The target is a ubiquinol-cytochrome c reductase iron-sulfur subunit from Cyanobacteriota.

Target sequence: MERRTFLGLTAASAASAALPACRSAEPPGPPAAGGTFQQVGTLSQLAQSGDRLNTQVGTAPITLLKNPDSGDLMAVSRICPHAGCTVEWREQTVLFACPCHNSLFSPTGGVVQGPANRALATYPVKVEGETILVQG

Starting nanobody (VHH): EVQLVESGGGLVQPGGSLTLSCAASGFTFSRYLMAWYRQAPGKKRELVAGISRDGSTYYDDSVKGRFTISRDNAKNSVYLQMNSLRAEDTAVYYCARLTNYRGDIIKLVWGQGTLVTVSS

Co-folded model of the target and the binder:
């Protein structure tokens, strides 16, 4: 898959009076959870993938999905809340399945079978033109 | 020879009730998550309800409060009580055995099912 992460320019204020220290090629610390909205895909990509597209926000694996009845977009984590394994979509049974301990989740991430005891996490989503952005 | 045989479908008026049954044989029934799926004409198959080995249940939002899944391990049977039926519940309903033992999905009942038609 080709994707080019371009460094965003830091924003607006000239006053990042900069620590005298040099900046590295990546941020000084890890990106904070709940950071900025990042491009994770496009509406065309989502449609071509049958309204379910695996992608990521930062390093977090997510699935973008479109509810066929409401048309709403969701971004659902693919990290199983039980032990942190990555869940896999299983087209034949229409479920996410965790390969580590056999938790099963609905198409929108609700628990169908434990040992996981809570839903897959969700991320805020917005659309600007054709671009799908997720806050991660 | 794993078998899942659905029954109880039929024609019912809006607001009516039906009970679907699924008789299972050929496997150790109590070890499996059981589920009901449905497929309306021109729509993708959807998961309606599930019931785990320990009796925990899952319901699709479209049927919560109206449908109840239950199981009887002594009779190797799973049931779907459907109340307050609506036209959008019209579909072929399929009983399924689900498990994810190390990623393997064991066969769904496909191609038979029981038809529920909700119409005046």
């Amino acid at each position: 898959m080709e994707r080019r992460t371009f460094l965003g320019l830091t924003a607006a204020s000239a006053a990042s009076a900069a620590l005298p220290a040099c900046r590295s090629a990546e941020p000084p610390g890890p990106p904070a959870a709940g950071g900025t909205f990042q491009q994770v895909g496009t509406l065309s990509q989502l449609a071509q993938s049958g309204d379910r597209l695996n992608t990521q926000v930062g390093t977090a694996p997510i699935t973008l999905l479109k509810n066929p009845d409401s048309g709403d977009l969701m971004a659902v984590s693919r990290i199983c809340p039980h032990a942190g394994c990555t869940v896999e979509w299983r087209e034949q049974t229409v479920l996410f399945a965790c390969p580590c301990h056999n938790s099963l989740f609905s198409p929108t991430g609700g628990v169908v079978q434990g040992p996981a005891n809570r839903a897959l996490a969700t991320y805020p989503v917005k659309v600007e033109g054709e671009t799908i952005l997720v806050q991660g | 020879e794993v078998q899942l045989v659905e029954s109880g479908g039929g024609l019912v008026q809006p607001g009516g009730s039906l009970t679907l049954s699924c008789a299972a044989s050929g496997f150790t029934f109590s070890r499996y998550l059981m589920a009901w799926y449905r497929q309306a004409p021109g729509k993708k198959r959807e998961l309606v309800a599930g019931i785990s080995r320990d009796g925990s249940t899952y319901y699709d939002d479209s049927v919560k409060g109206r449908f109840t899944i239950s199981r009887d391990n002594a009779k190797n049977s799973v049931y779907l009580q459907m109340n307050s039926l609506r036209a959008e519940d019209t579909a072929v309903y399929y009983c399924a055995r689900l498990t994810n033992y190390r990623g393997d999905i064991i066969k769904l009942v496909w191609g038979q099912g029981t038809l529920v038609t909700v119409s005046s």

All structures and binding outcomes here are computed predictions, not measurements.

The first mutant carries Asn100→Val in the binder's CDR3, where the asparagine has no consistent contact with the target. Applied to the starting design, the change is predicted to disfavor binding and is dropped. The mutant cannot be placed reliably on the target, so contacts do not explain the loss.

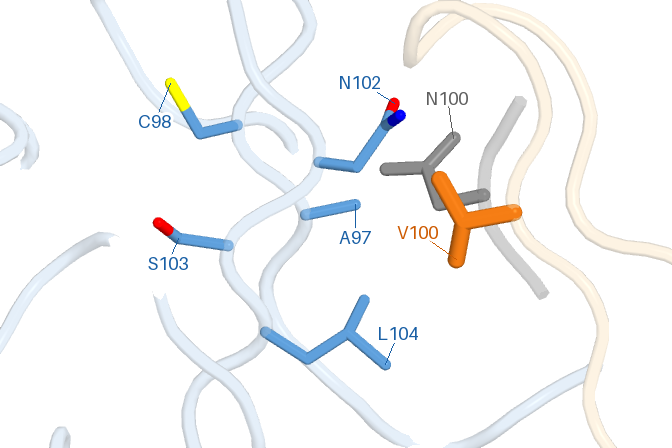
Asn100→Val near target Ala97, Asn102 and Leu104, with the old side chain in gray, the new one in orange and target residues in blue. These views use one predicted model apiece and draw its polar contacts as dashes; some don't hold up in repeat predictions, and the text doesn't count them.

Leu108→Phe changes a CDR3 leucine that only grazes target Gln92. Engineered into the starting design, it is expected to loosen binding greatly, and leucine stays. No dependable binding position emerges. The larger, rigid ring may be hard to accommodate, but one faint contact is little to go on.

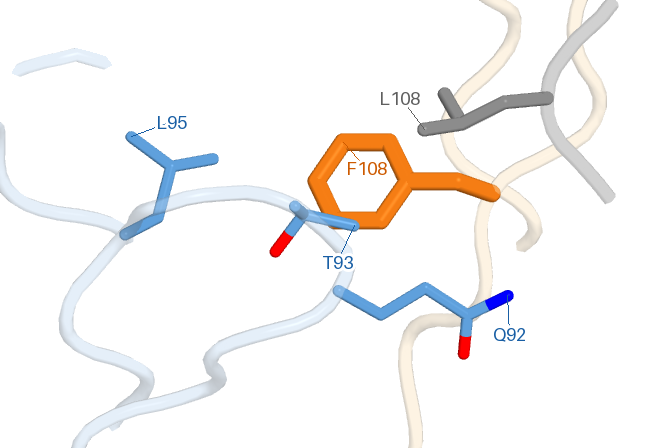
Leu108→Phe laid onto the earlier design's pose, beside target Gln92, Thr93 and Leu95.

Asp104→Gly removes a CDR3 side chain that has no stable partner on the target. Versus the starting design, this mutant is predicted to bind better, and it becomes the best design so far. The binder shifts, and the backbone of Gly104 hydrogen-bonds to target Arg90. Binder Asn100 gains a hydrogen bond to the backbone of target Asn102, and binder Ile106 settles against target Arg90 and Thr93, while binder Leu98 leaves that threonine. Glycine takes up little room and allows backbone angles that other residues resist, which probably lets the loop lie closer to the target.

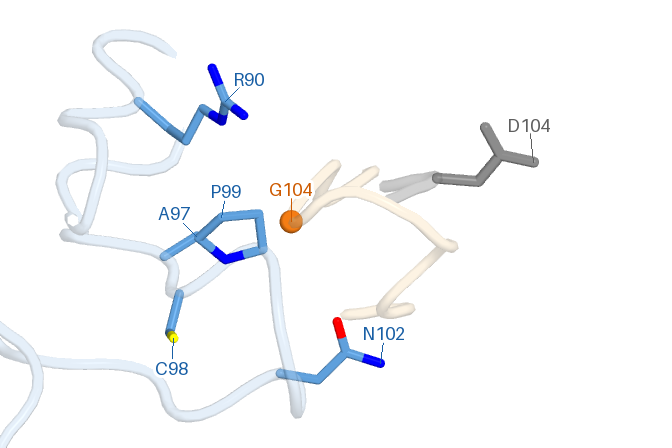
Asp104→Gly near target Arg90, Pro99 and Asn102, with the old binder laid onto the new pose.

Gly104→Tyr puts an aromatic ring on the residue whose backbone bonds to target Arg90. Predicted affinity after the change is reduced, so glycine is kept. The binder moves, tyrosine merely brushes target Arg90, and the hydrogen bond is gone. Binder Ile105 picks up target Thr93, but binder Ile106 loses target Arg90, Thr93 and Leu95. Bulk here seems to unseat the neighboring stretch of loop.

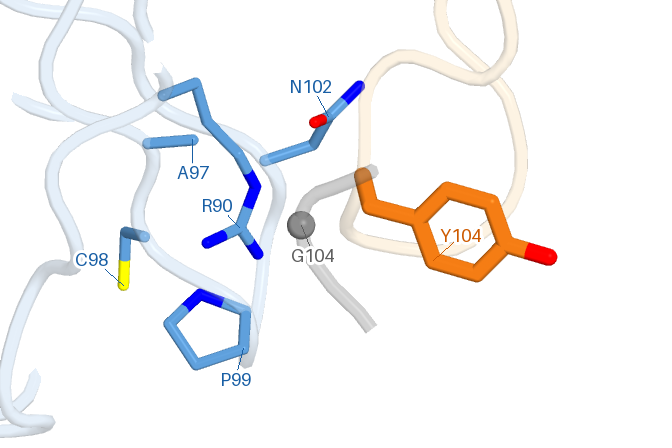
Gly104→Tyr with target Arg90, Ala97 and Pro99.

Leu33→Val shortens a CDR1 side chain in light contact with target Leu104 and Gln113. If the best design so far acquires it, the complex is expected to be far less stable, and it is not adopted. Valine rests against target Gln113 in a shifted pose, while binder Leu98 gains target Leu95 and binder Asn100 gains target Leu104. These added contacts do not account for the large loss.

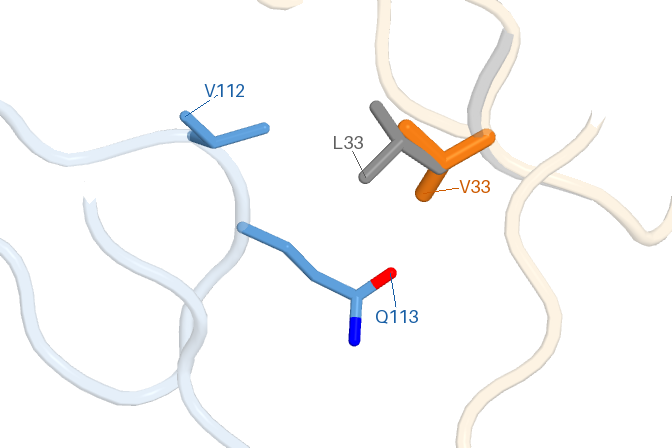
Leu33→Val beside target Val112 and Gln113, with the old binder laid onto the new pose.

Leu33→Arg replaces the same leucine, at the edge of target Leu104 and Gln113, with a long, charged side chain. Applied to the best design so far, it strongly disfavors predicted binding, and leucine remains. The mutant has no reliable placement. Since both valine and arginine do badly, leucine's size and shape may matter more than its light contacts suggest.

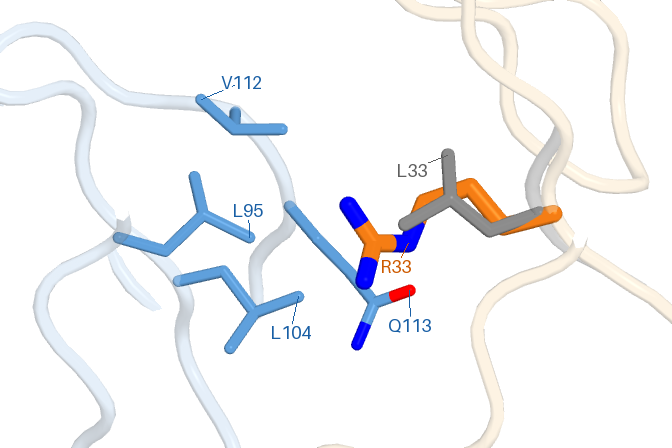
Leu33→Arg laid onto the earlier design's pose, with target Leu95, Leu104, Val112 and Gln113.

Asn100→Tyr alters a CDR3 residue that now lies against target Asn102 and hydrogen-bonds to its backbone. Built into the best design so far, it is predicted to loosen binding sharply and is discarded. Tyrosine contacts target Asn102 and Gln113 and hydrogen-bonds to the latter, but the bond to the backbone disappears. A like-charge approach between binder Asp60 and target Asp69 also goes, without rescuing the mutant. The ring is probably too long to place its hydroxyl where the target backbone can use it.

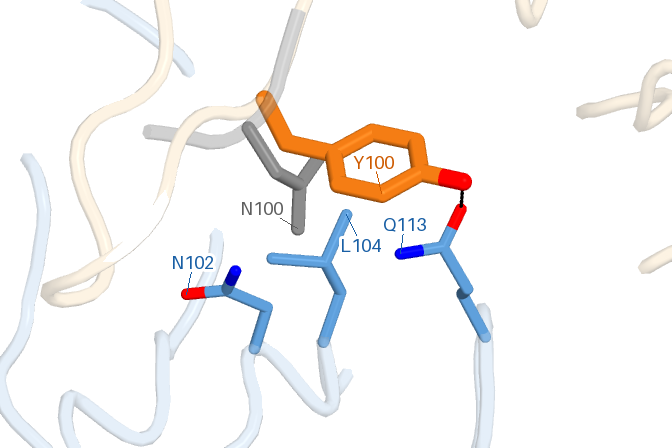
Asn100→Tyr among target Asn102, Leu104 and Gln113.

Leu108→Phe is tried again, now alongside Gly104 and with the leucine resting on target Thr93. Versus the best design so far, the mutant is predicted to bind far worse and is set aside. Its position on the target is again uncertain. The same result in two backgrounds suggests that this spot suits leucine better than a broad, flat ring.

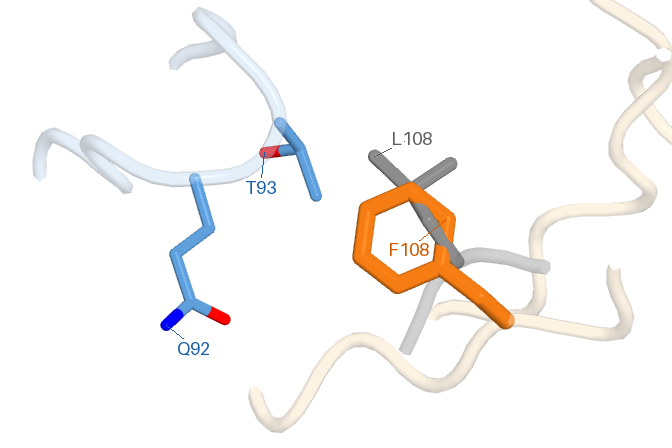
Leu108→Phe next to target Gln92 and Thr93.

Tyr58→Met changes a CDR2 tyrosine that lies across target Ser106 and Val112 and hydrogen-bonds to the serine. Computed affinity is greatly reduced, so tyrosine is retained. There is no trustworthy pose from which to read new contacts. Methionine is hydrophobic but flexible, and likely cannot reproduce the flat packing surface of the ring.

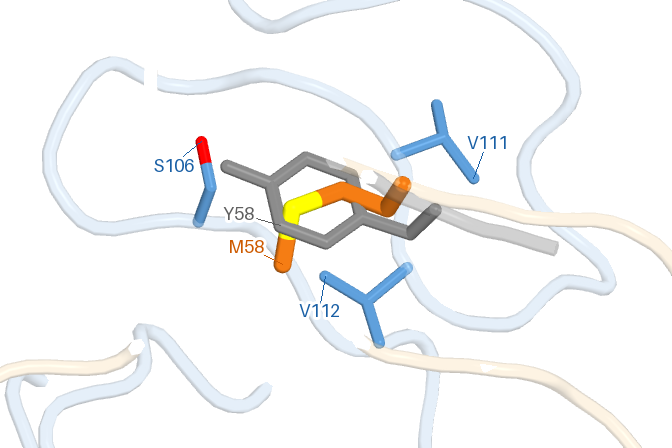
Tyr58→Met with target Ser106, Val111 and Val112.

Asn100→Ser puts a smaller polar residue in place of the asparagine that touches target Asn102 and bonds to its backbone. With this change the complex is expected to be more stable, and the mutant, carrying Ser100 and Gly104, becomes the best design so far. Serine keeps the bond to the backbone, adds one to target Gln113 and sits against target Leu104. Binder Leu33 now meets target Gln113, binder Leu98 meets target Leu95, and the backbone of binder Arg102 bonds to target Asn102. A short polar side chain appears to satisfy the target backbone while letting its neighbors draw closer, a combination neither valine nor tyrosine offers.

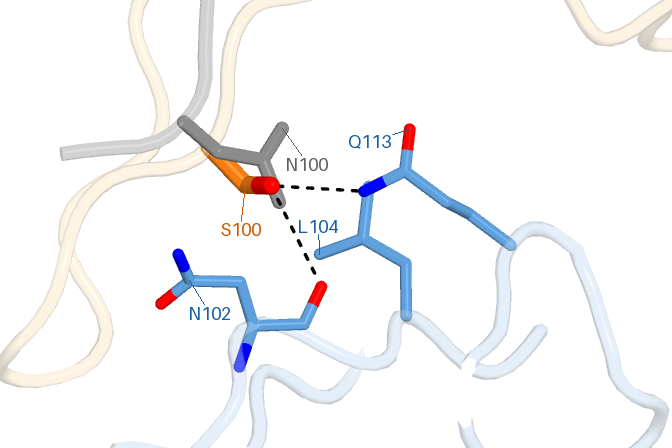
Asn100→Ser among target Asn102, Leu104 and Gln113.

Arg53→Lys exchanges one positive residue for another at a CDR2 position with no lasting target contact. Applied to the best design so far, it is predicted to be roughly binding-neutral and is not carried forward. Lysine finds no regular partner either, which probably explains why the swap matters so little.

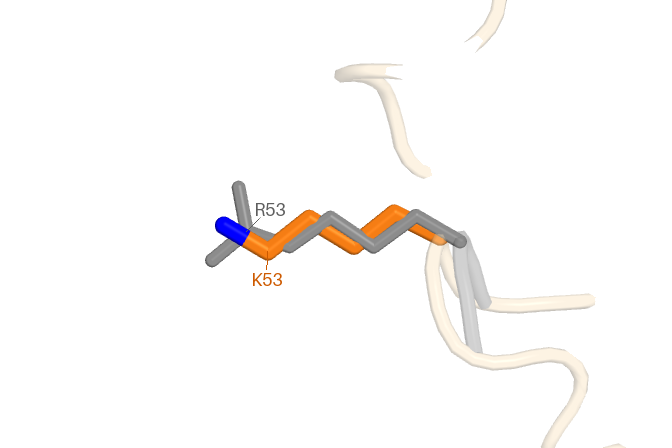
Arg53→Lys, with no target residue close enough to be drawn.

Tyr58→Arg introduces a charge where the CDR2 ring covers target Ser106 and Val112. Engineered into the best design so far, it loosens modelled binding greatly and is rejected. The binder repositions, with arginine against target Leu95 and Val112 and binder Leu47 against target Val94. Meanwhile binder Leu33 loses target Gln113, binder Tyr37 loses target Val94, and binder Arg45 loses its hydrogen bond to the backbone of target Gln92. Tyrosine seems to help set the orientation on which these other contacts depend.

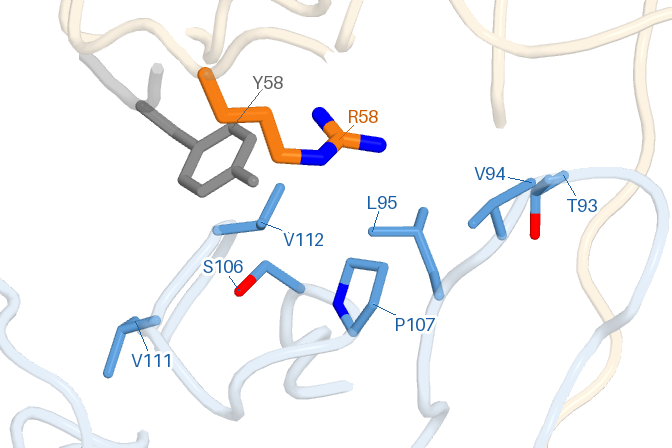
Tyr58→Arg near target Val94, Leu95, Ser106 and Val112.

Tyr58→Pro trades the same ring, on target Ser106 and Val112, for a compact residue that constrains the backbone. Versus the best design so far, this mutant is computed to bind far worse, so tyrosine stays. Proline reaches target Val112 but not Ser106, and as the pose shifts, binder Leu33 and Leu98 part from target Gln113 and Leu95, respectively. As with methionine and arginine, losing the aromatic ring is the likely cost, and proline may also distort the local backbone.

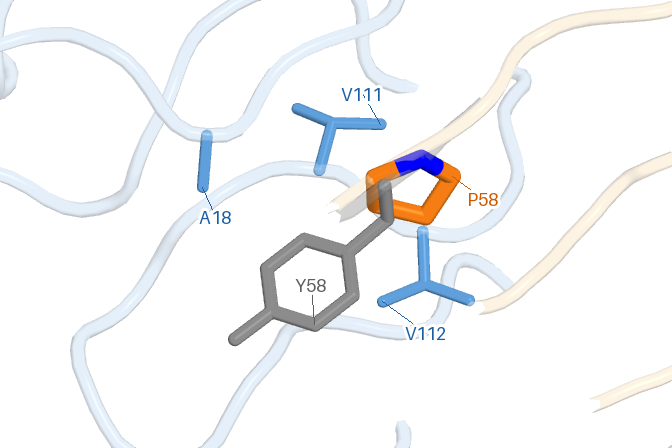
Tyr58→Pro near target Ala18, Val111 and Val112, with the old binder laid onto the new pose.

Ser100→Leu replaces the CDR3 serine that contacts target Leu104 and hydrogen-bonds to target Gln113 and the backbone of target Asn102. Predicted affinity is reduced, and serine is kept. Leucine leans on target Asn102 and Leu104 but makes neither hydrogen bond. Binder Leu98 loses target Leu95, and the backbone bonds from binder Arg102 to target Asn102 and from binder Gly103 to target Pro99 also vanish. Hydrophobic contact apparently cannot replace this polar network.

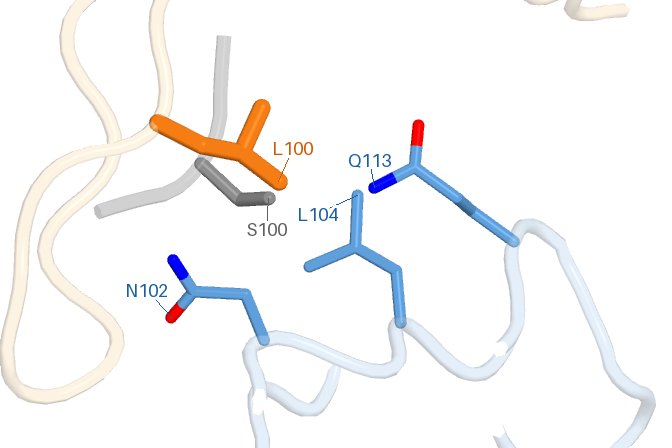
Ser100→Leu with target Asn102, Leu104 and Gln113.

Gly104→Met adds a long, flexible side chain where the CDR3 backbone bonds to target Arg90. If the best design so far acquires it, the complex is predicted to be far less stable, so glycine remains. The mutant settles into no convincing pose. Taken with aspartate and tyrosine, this suggests that the loop fits best with no side chain here.

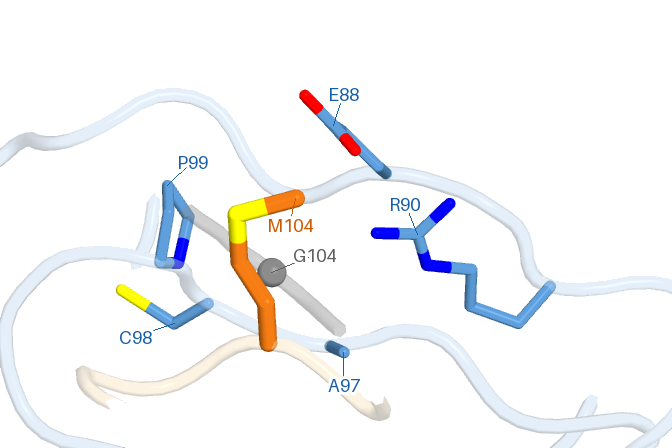
Gly104→Met near target Glu88, Arg90 and Pro99.

The best design overall carries Asn100→Ser and Asp104→Gly. It is predicted to bind far better than the starting nanobody, with moderate confidence in its modelled interface.

Final sequence: EVQLVESGGGLVQPGGSLTLSCAASGFTFSRYLMAWYRQAPGKKRELVAGISRDGSTYYDDSVKGRFTISRDNAKNSVYLQMNSLRAEDTAVYYCARLTSYRGGIIKLVWGQGTLVTVSS

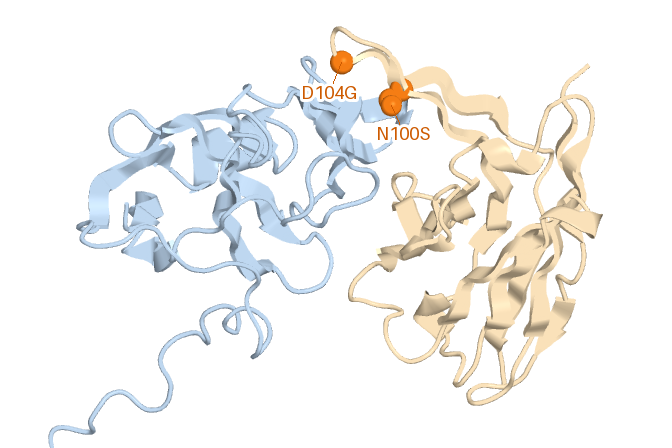
The whole final complex, with the target in pale blue, the binder in pale orange and the side chains that differ from the start as orange spheres.

Against this target, the predictions favor a close-fitting CDR3 that bonds through its backbone. Binder Arg102, Gly103 and Gly104 hydrogen-bond in this way to target Asn102, Pro99 and Arg90, respectively. Of the residues tried, glycine does best at binder position 104. At binder position 100 the preference is for small, polar serine, which reaches both target Gln113 and the backbone of target Asn102.

Around these bonds, the predictions favor keeping the binder's aromatic Tyr58 on target Ser106 and Val112, its Leu33 on target Val112 and Gln113, and its Leu108 on target Thr93. Other parts of the modelled interface are untested by any change. Binder Ile106 spans target Arg90, Thr93, Leu95, Ala97 and Leu104, and binder Leu98 meets target Leu95. The binder's framework residues Tyr37 and Arg45 rest on target Val94 and bond to the target backbone at Thr93 and Gln92, respectively.

The predictions argue against bulky or charged residues at binder position 104, hydrophobic or large ones at 100, valine or arginine at 33, phenylalanine at 108, and loss of the aromatic ring at 58. A new local contact is not enough to recommend a change, especially when it comes at the cost of the CDR3 hydrogen bonds.